# Designing an antibody against a bacterial WYL domain-containing protein

An arginine on a helix is the most distinctive residue of this site on the target, a bacterial WYL domain-containing protein. Its side chain offers both a charged tip and a hydrocarbon stem.

Target sequence: MLPNTIQLISQAIKEKRCIAVRYHDQRQIRVVEPHAVYTDERGELVMDGYQTRGHSASGRPPPFWRPFRMSKITAVSVLKETFQPRVAEGFSANRLKYRSGLVAIVQDSQPAFAYVYPAQTTEIGPHLPDGLRR

Starting antibody Fv: VH: QVQLVQSGAEVKKPGSSVKVSCKASGYTFTSYVIHWVRQAPGQGLEWMGIIDPSDDFPYYNQRFKGRVTITADESTSTAYMELSSLRSEDTAVYYCARDGESSIALEYWGQGTLVTVSS VL: DIVMTQTPLSLSVTPGQPASISCRSSQSLLDIFGNTQLHWYLQKPGQSPQLLIYKVSNRASGVPDRFSGSGSGTDFTLKISRVEAEDVGVYYCMQSRQLSYTFGQGTKLEIK

Co-folded model of the target and the binder:
Amino acid sequence: MLPNTIQLISQAIKEKRCIAVRYHDQRQIRVVEPHAVYTDERGELVMDGYQTRGHSASGRPPPFWRPFRMSKITAVSVLKETFQPRVAEGFSANRLKYRSGLVAIVQDSQPAFAYVYPAQTTEIGPHLPDGLRR
Amino acid sequence: QVQLVQSGAEVKKPGSSVKVSCKASGYTFTSYVIHWVRQAPGQGLEWMGIIDPSDDFPYYNQRFKGRVTITADESTSTAYMELSSLRSEDTAVYYCARDGESSIALEYWGQGTLVTVSS
Amino acid sequence: DIVMTQTPLSLSVTPGQPASISCRSSQSLLDIFGNTQLHWYLQKPGQSPQLLIYKVSNRASGVPDRFSGSGSGTDFTLKISRVEAEDVGVYYCMQSRQLSYTFGQGTKLEIK
Repeated sequence: MLPNTIQLISQAIKEKRCIAVRYHDQRQIRVVEPHAVYTDERGELVMDGYQTRGHSASGRPPPFWRPFRMSKITAVSVLKETFQPRVAEGFSANRLKYRSGLVAIVQDSQPAFAYVYPAQTTEIGPHLPDGLRR
Repeated sequence: QVQLVQSGAEVKKPGSSVKVSCKASGYTFTSYVIHWVRQAPGQGLEWMGIIDPSDDFPYYNQRFKGRVTITADESTSTAYMELSSLRSEDTAVYYCARDGESSIALEYWGQGTLVTVSS
Repeated sequence: DIVMTQTPLSLSVTPGQPASISCRSSQSLLDIFGNTQLHWYLQKPGQSPQLLIYKVSNRASGVPDRFSGSGSGTDFTLKISRVEAEDVGVYYCMQSRQLSYTFGQGTKLEIK
């Protein structure tokens, strides 16, 4: 997992900004609307993302929902492009999976501050916030 | 308009199982989680578990893990709670309940189902 | 599990007088969104529980304004400004901050 991946994706969720990710051993970029970061039943960090562009190993054309294992994200960039929560496409903040180990989830509130990205951080290992399960 | 209607009272012997149904109406069944709560005679409320009908995935209070099975059937808009290896202390009223639209509070409740376990 | 402790467990009140019920949690009920996941229910005799107050201080639909909730962190209070005969029953606090969800022991309200 890249350094600051949790922080970057959580901030993108808060600001409702799209992200570009490289996933697993694939070189191709995916453009994703990150909706939630949470721990699954095994204690692993997962991002529920609505992929709008890019290729997948399965060949499935976007758009689609995908649970991204955060440990398998090898590159992440926060984009200027924004999104609205995909409620019509099935997103609900009331899902049971979001009630245990939730790190971040999209909300209607506007962000109150500007995010400043670290200039040097792209490949440092994961740092979990206090209270999150590994 | 939201309604949760539960199955009728049951009398059971120790060691058997009971399955209580909770039929939902007045909303989109897969959009909200269903909780199960029980209340022994003269006692307080005890939360048993929850299911999200959208992915048919339950979470159980560990006190009941191994004896409780919670399921949902989207085609009939019905949730079920099955309690196995019944004991006399499982005598209780069993309720189903649904979240509020914007809160994780139990806004809508079924009428309750009395399960009596006696030898 | 988060332990919810109610006091008193029983309360006898003259009609028209105020009543106050305390609920304390073993951990903070504040979530990452700034919501405090503490709710109050009333179970009238022979009935299912009904939601009175959600997220500390928000009255559910149809709940009279003589009911109010307050508190933060781990300490919460339900107040009835003027108790009426229809307020008889058992009051429960509940946390939905963390699975498994838990209730307080209940406070039985009776009319003198």

All structures and binding outcomes here are computed, not measured. Binder residues are marked HC (heavy chain) or LC (light chain), and numbering runs sequentially along each chain, without an antibody scheme.

In the starting model, target Arg99 forms a salt bridge with HC Asp99 and a hydrogen bond with LC Tyr101, while HC Val33, HC Ile104 and LC Leu99 lie against it. HC Thr30 and HC Asp52 bond to target Arg95, and HC Ile50 and HC Asp52 meet target Leu96. LC Ile32 and LC Phe33 cover the stretch around target Leu102. Each mutant is made from, and compared with, the best design so far, called the incumbent.

Mutant 1. Q: Is LC Y101W at least as good as the incumbent? A: No, it is predicted to fall short. LC Tyr101, in CDR-L3, hydrogen-bonds to target Arg99. Tryptophan is bulkier and lacks the hydroxyl, either of which could matter, but the mutant gives no reliable model of the complex to inspect. The tyrosine stays.

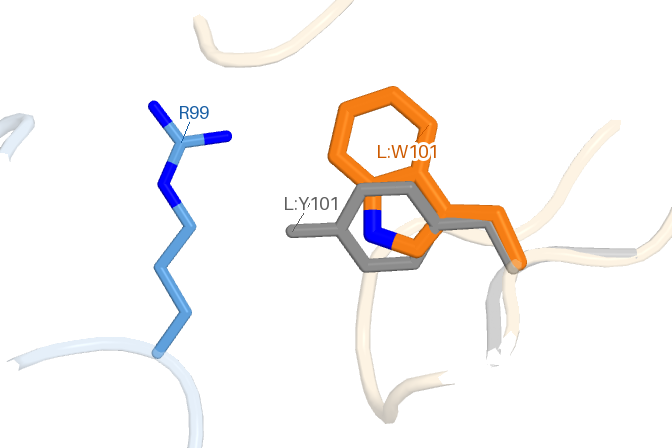
LC Y101W is laid onto the earlier pose beside target Arg99, with the old side chain gray, the new one orange and the target blue. Only one of the repeated predictions is pictured each time, with dashes for its possible hydrogen bonds; the text counts only contacts that most of the models share.

Mutant 2. Q: How does HC P58T affect the thermodynamic favourability of binding? A: It is predicted to go up, and the swap is carried forward. Proline and threonine alike only graze target Leu96 from this CDR-H2 position, and the backbone hydrogen bond from HC Thr30 to target Arg95 is lost. The contacts do not explain the gain, though removing proline's rigid ring may let the loop settle more comfortably.

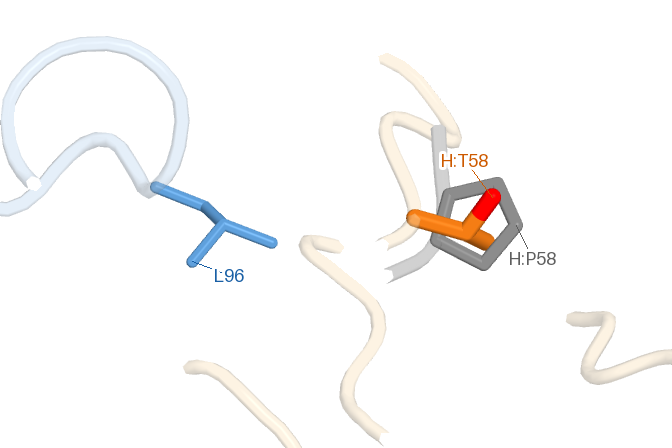
HC P58T is shown with target Leu96.

Mutant 3. Q: Could HC F57S cost the binder some of its grip? A: No, the modelled grip tightens, and this swap joins HC P58T in the incumbent. HC Phe57, in CDR-H2, rests against target Leu96 and Lys97, whereas serine just brushes the leucine. One possible reading is that the large ring crowds this part of the helix, so its contacts cost more than they return.

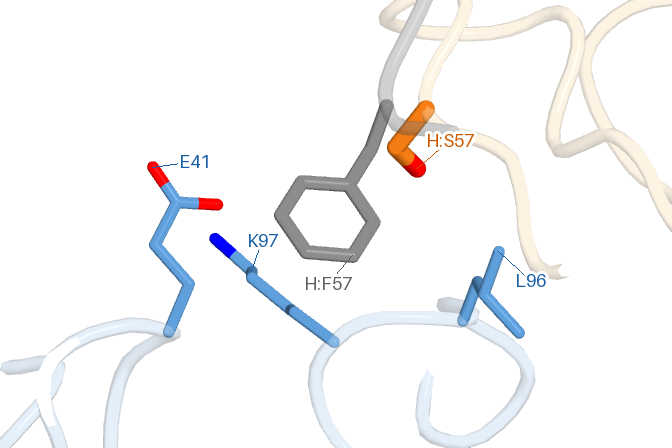
HC F57S is shown with target Glu41, Leu96 and Lys97.

Mutant 4. Q: How would HC S31T change engagement with the target? A: It leaves predicted engagement about the same, and the swap is not kept. HC Ser31, in CDR-H1, has no consistent target contact, while the threonine makes a backbone hydrogen bond to target Arg95. Such a bond may simply replace one with water, for little net benefit.

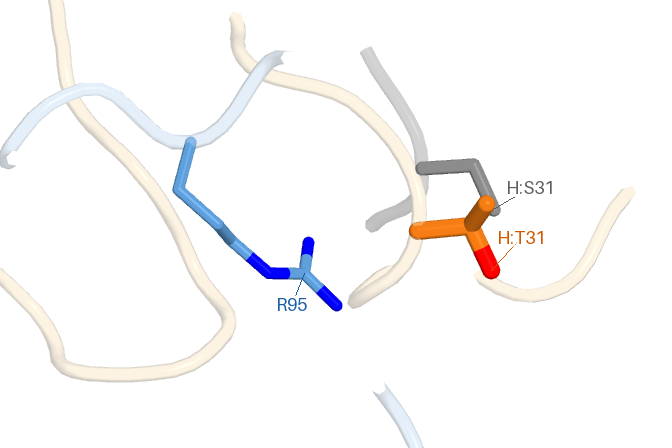
HC S31T is shown with target Arg95.

Mutant 5. Q: Which way does affinity move with HC I104P? A: The computed affinity stays roughly put, so isoleucine remains. HC Ile104, in CDR-H3, lies against target Arg99, which proline hardly reaches. Either this packing contributes little, or proline makes up for its loss by stiffening the loop.

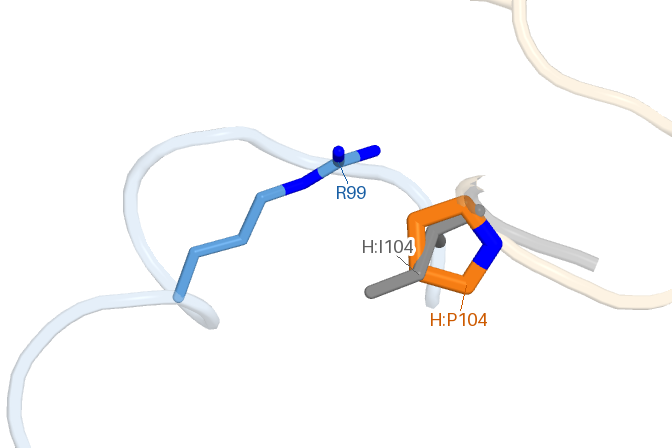
HC I104P is shown with target Arg99.

Mutant 6. Q: How would you describe the impact of HC I50L on binding? A: Strongly negative, by prediction, and the swap is dropped. Both side chains press against target Leu96 from CDR-H2. Elsewhere, HC Asp52 loses its packing with that leucine, and LC Phe33 gains contact with target Ala104. Isoleucine and leucine differ only in where they branch, which suggests that exact shape matters here, beyond hydrophobicity.

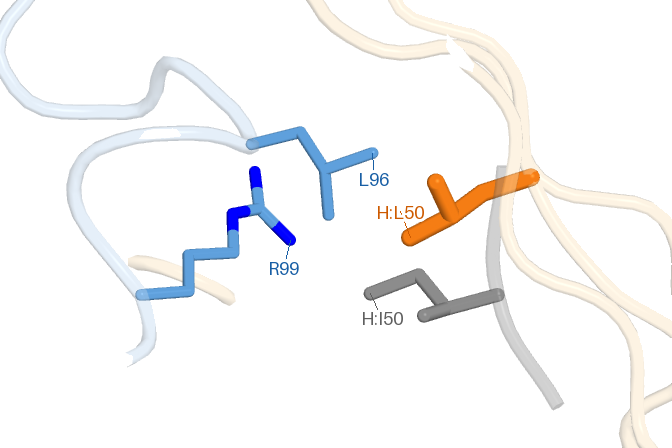
HC I50L is shown with target Leu96 and Arg99.

Mutant 7. Q: Does HC D99W clear the bar set by the incumbent? A: No, it is predicted to fall far short. HC Asp99, in CDR-H3, pairs its negative charge with target Arg99, and with tryptophan no dependable bound arrangement emerges. A large neutral ring cannot form that salt bridge, which is the likely cause.

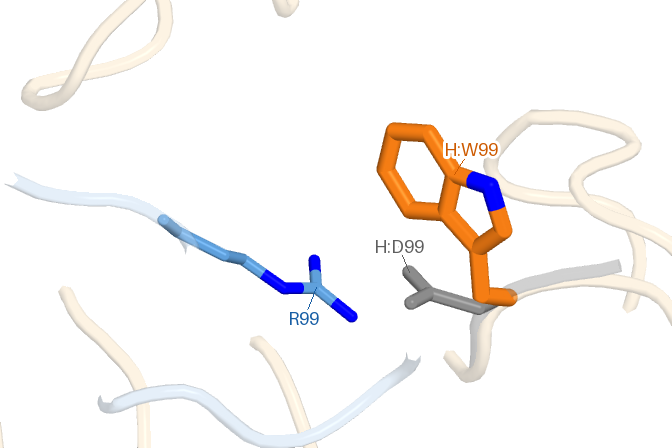
HC D99W is laid onto the earlier pose beside target Arg99.

Mutant 8. Q: What does HC D99R do to the favourability of binding? A: It goes down sharply in the prediction, so aspartate stays. The swap replaces the salt-bridge partner of target Arg99 with another positive charge, and the binder can no longer be placed with confidence. Repulsion may contribute, but what both swaps here share is the loss of a small acidic side chain.

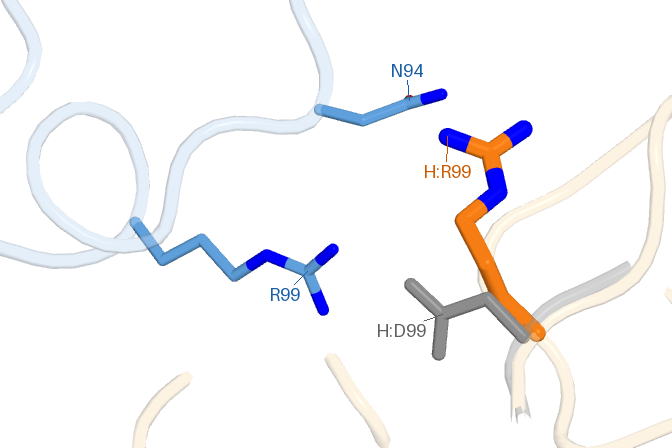
HC D99R is laid onto the earlier pose beside target Asn94 and Arg99.

Mutant 9. Q: Could HC V33W cost the binder some of its grip? A: Yes, the modelled grip loosens greatly, and valine is retained. HC Val33, in CDR-H1, sits against target Arg99, and tryptophan reaches target Arg95 and Leu96 as well. The binder shifts, bringing LC Leu99 against target Ser100, but target Arg99 loses both its salt bridge to HC Asp99 and its hydrogen bond to LC Tyr101. The added bulk seems to pry these polar partners apart.

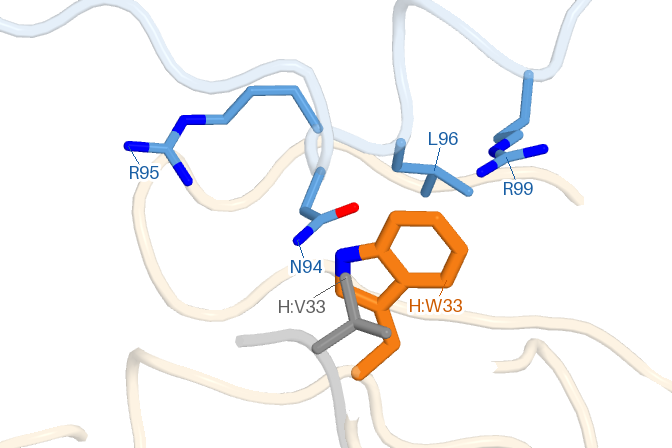
HC V33W is shown with target Asn94, Arg95, Leu96 and Arg99.

Mutant 10. Q: How would LC Y101H change engagement with the target? A: It greatly weakens predicted engagement, and the incumbent stands. Where tyrosine hydrogen-bonds to target Arg99, histidine makes only glancing contact, and the binder moves on the target. Histidine can form hydrogen bonds too, but it is probably too short to stand in for the tyrosine hydroxyl.

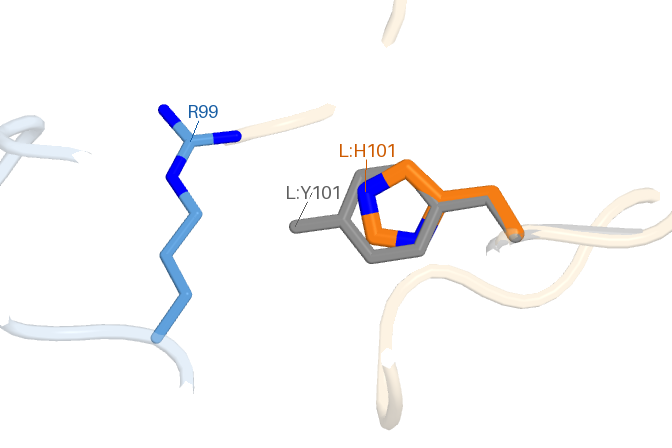
LC Y101H is shown with target Arg99, the old binder laid onto the new pose.

Mutant 11. Q: In which direction does HC I50F move affinity? A: Steeply downward, as computed, so isoleucine stays. HC Ile50 nestles against target Leu96, while the phenylalanine mutant yields no trustworthy complex. Taken with the leucine result, this suggests a space that suits isoleucine's outline and does not readily accept other hydrophobic shapes.

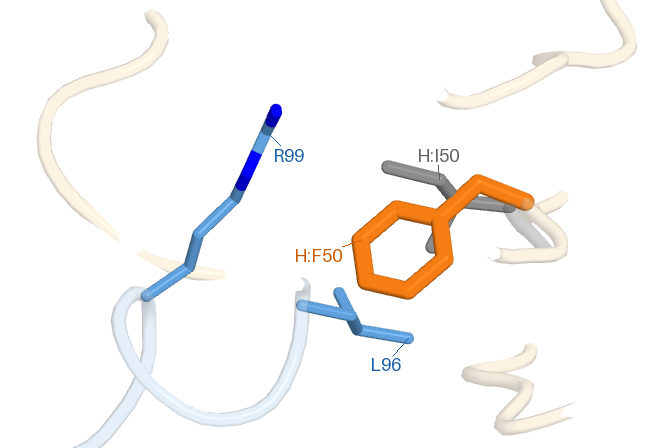
HC I50F is laid onto the earlier pose beside target Leu96 and Arg99.

Mutant 12. Q: What is the impact of HC V33I on binding? A: It is expected to be strongly negative, and the swap is set aside. Isoleucine keeps valine's contact with target Arg99 and adds target Arg95 and Leu96, while HC Tyr59 also comes against that leucine. These contacts do not explain the drop, though even one extra carbon may strain a close fit.

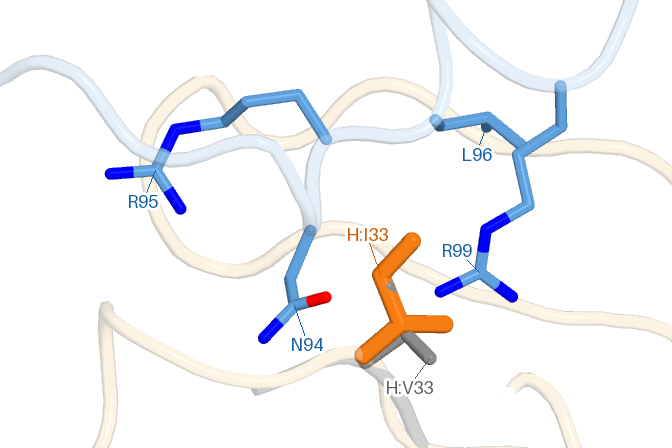
HC V33I is shown with target Asn94, Arg95, Leu96 and Arg99.

Mutant 13. Q: Does LC Y101F at least match the incumbent? A: No, its predicted binding falls far short. Phenylalanine keeps the ring but lacks the hydroxyl for a hydrogen bond to target Arg99, and the mutant's placement on the target is uncertain. Along with the tryptophan and histidine results, this points to a precisely positioned hydroxyl as tyrosine's key contribution.

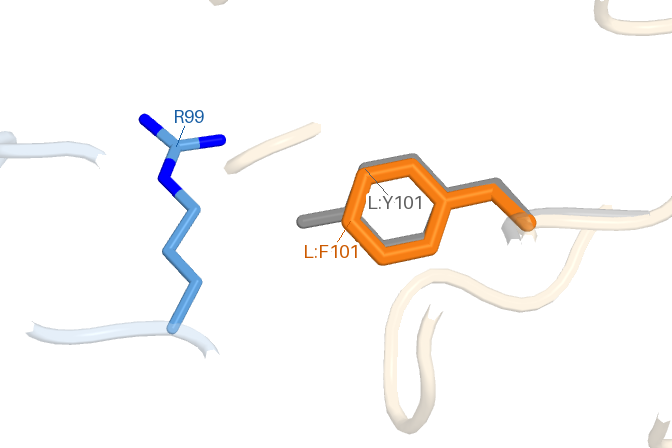
LC Y101F is laid onto the earlier pose beside target Arg99.

Mutant 14. Q: How is the favourability of binding affected by HC V33N? A: It goes down in the model, so valine stays. Asparagine trades valine's packing against target Arg99 for a hydrogen bond to the backbone of target Asn94. The new polar bond apparently does not repay the loss of a snug nonpolar contact.

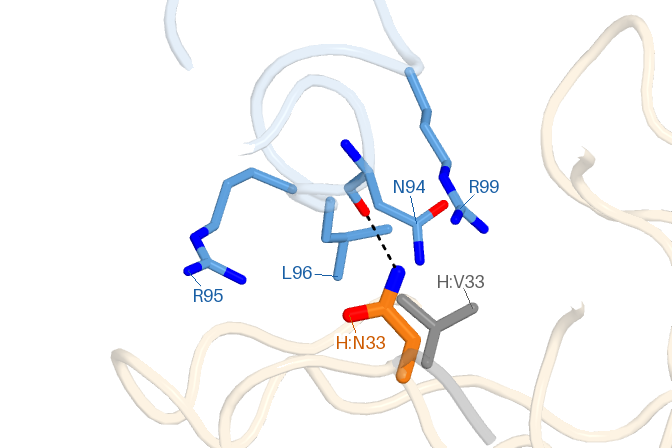
HC V33N is shown with target Asn94, Arg95, Leu96 and Arg99.

Mutant 15. Q: Could HC V33E cost the binder some of its grip? A: Yes, the predicted grip loosens severely, and the swap is discarded. An acid might seem a natural replacement for a valine touching target Arg99, yet no credible bound structure results. That arginine already pairs with HC Asp99, and all the swaps at HC position 33 suggest a need for something both small and nonpolar.

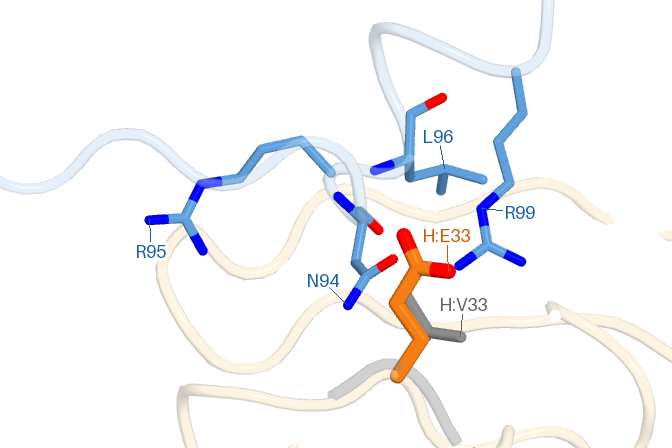
HC V33E is laid onto the earlier pose beside target Asn94, Arg95, Leu96 and Arg99.

Mutant 16. Q: How would LC L99I change the binder's engagement? A: It weakens the modelled engagement, so leucine is kept. LC Leu99, in CDR-L3, leans on target Arg99, whereas isoleucine only skims target Leu96, Arg99 and Ser100. Branching closer to the backbone probably draws the side chain's bulk away from the arginine.

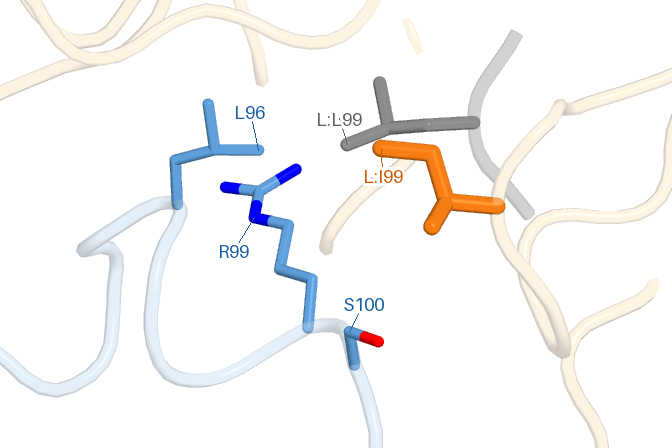
LC L99I is shown with target Leu96, Arg99 and Ser100.

Mutant 17. Q: Which way does affinity move with LC F33S? A: Upward, by prediction, and this mutant becomes the incumbent. LC Phe33, in CDR-L1, lies across target Leu102, Ile105 and Gln107, while serine makes only faint contact with the last two. Lost contact does not itself explain a gain, but a small polar residue may let the rest of the interface seat better.

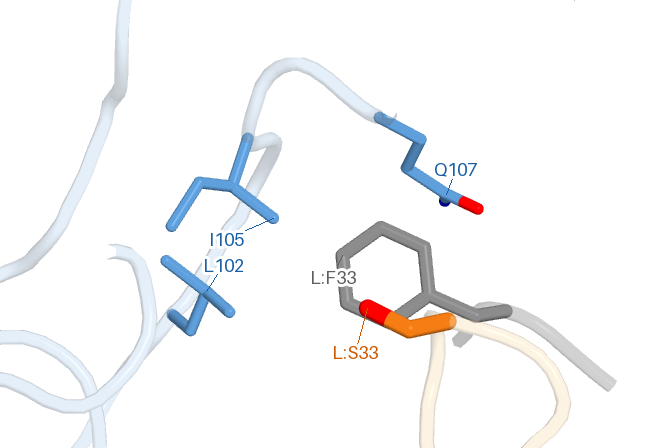
LC F33S is shown with target Leu102, Ile105 and Gln107.

The best design overall combines HC P58T, HC F57S and LC F33S, and it is predicted to bind far better than the start.

Final sequence: VH: QVQLVQSGAEVKKPGSSVKVSCKASGYTFTSYVIHWVRQAPGQGLEWMGIIDPSDDSTYYNQRFKGRVTITADESTSTAYMELSSLRSEDTAVYYCARDGESSIALEYWGQGTLVTVSS VL: DIVMTQTPLSLSVTPGQPASISCRSSQSLLDISGNTQLHWYLQKPGQSPQLLIYKVSNRASGVPDRFSGSGSGTDFTLKISRVEAEDVGVYYCMQSRQLSYTFGQGTKLEIK

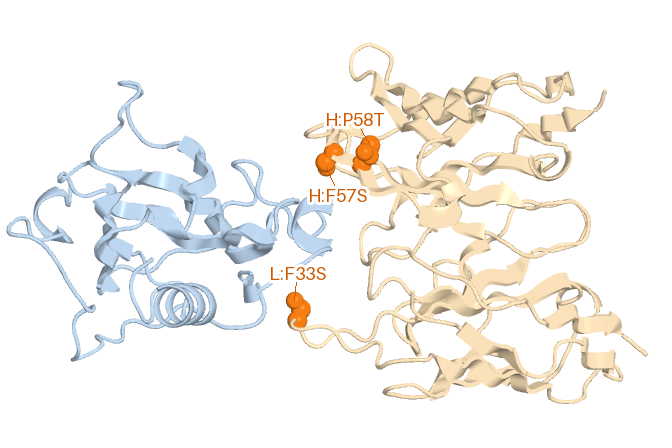
The whole final complex is shown with the target pale blue, the binder pale orange and the side chains that differ from the start as orange spheres.

The predictions favour a binder that fits closely around target Arg99. That means aspartate at HC 99 for the salt bridge, tyrosine at LC 101 for the hydrogen bond, and a compact valine at HC 33 and a leucine at LC 99 for packing. HC Ile104 also meets the arginine, along with target Asn94, but proline does about as well there.

Against target Leu96, the favoured shape is isoleucine at HC 50. In the final model, HC Asp52 touches that leucine and hydrogen-bonds to its backbone, the HC Thr30 backbone again bonds to target Arg95, and LC Ile32 rests on target Leu102 and Val103. These last three binder positions are untested, so their preferences remain open.

Away from the arginine, the predictions favour serine over phenylalanine at HC 57 and LC 33, and threonine over proline at HC 58. They argue against removing the polar partners of target Arg99, adding bulk or polarity at HC 33, and treating leucine and isoleucine as interchangeable. On this target, a close fit at the centre appears to do more for predicted binding than extra contact around it.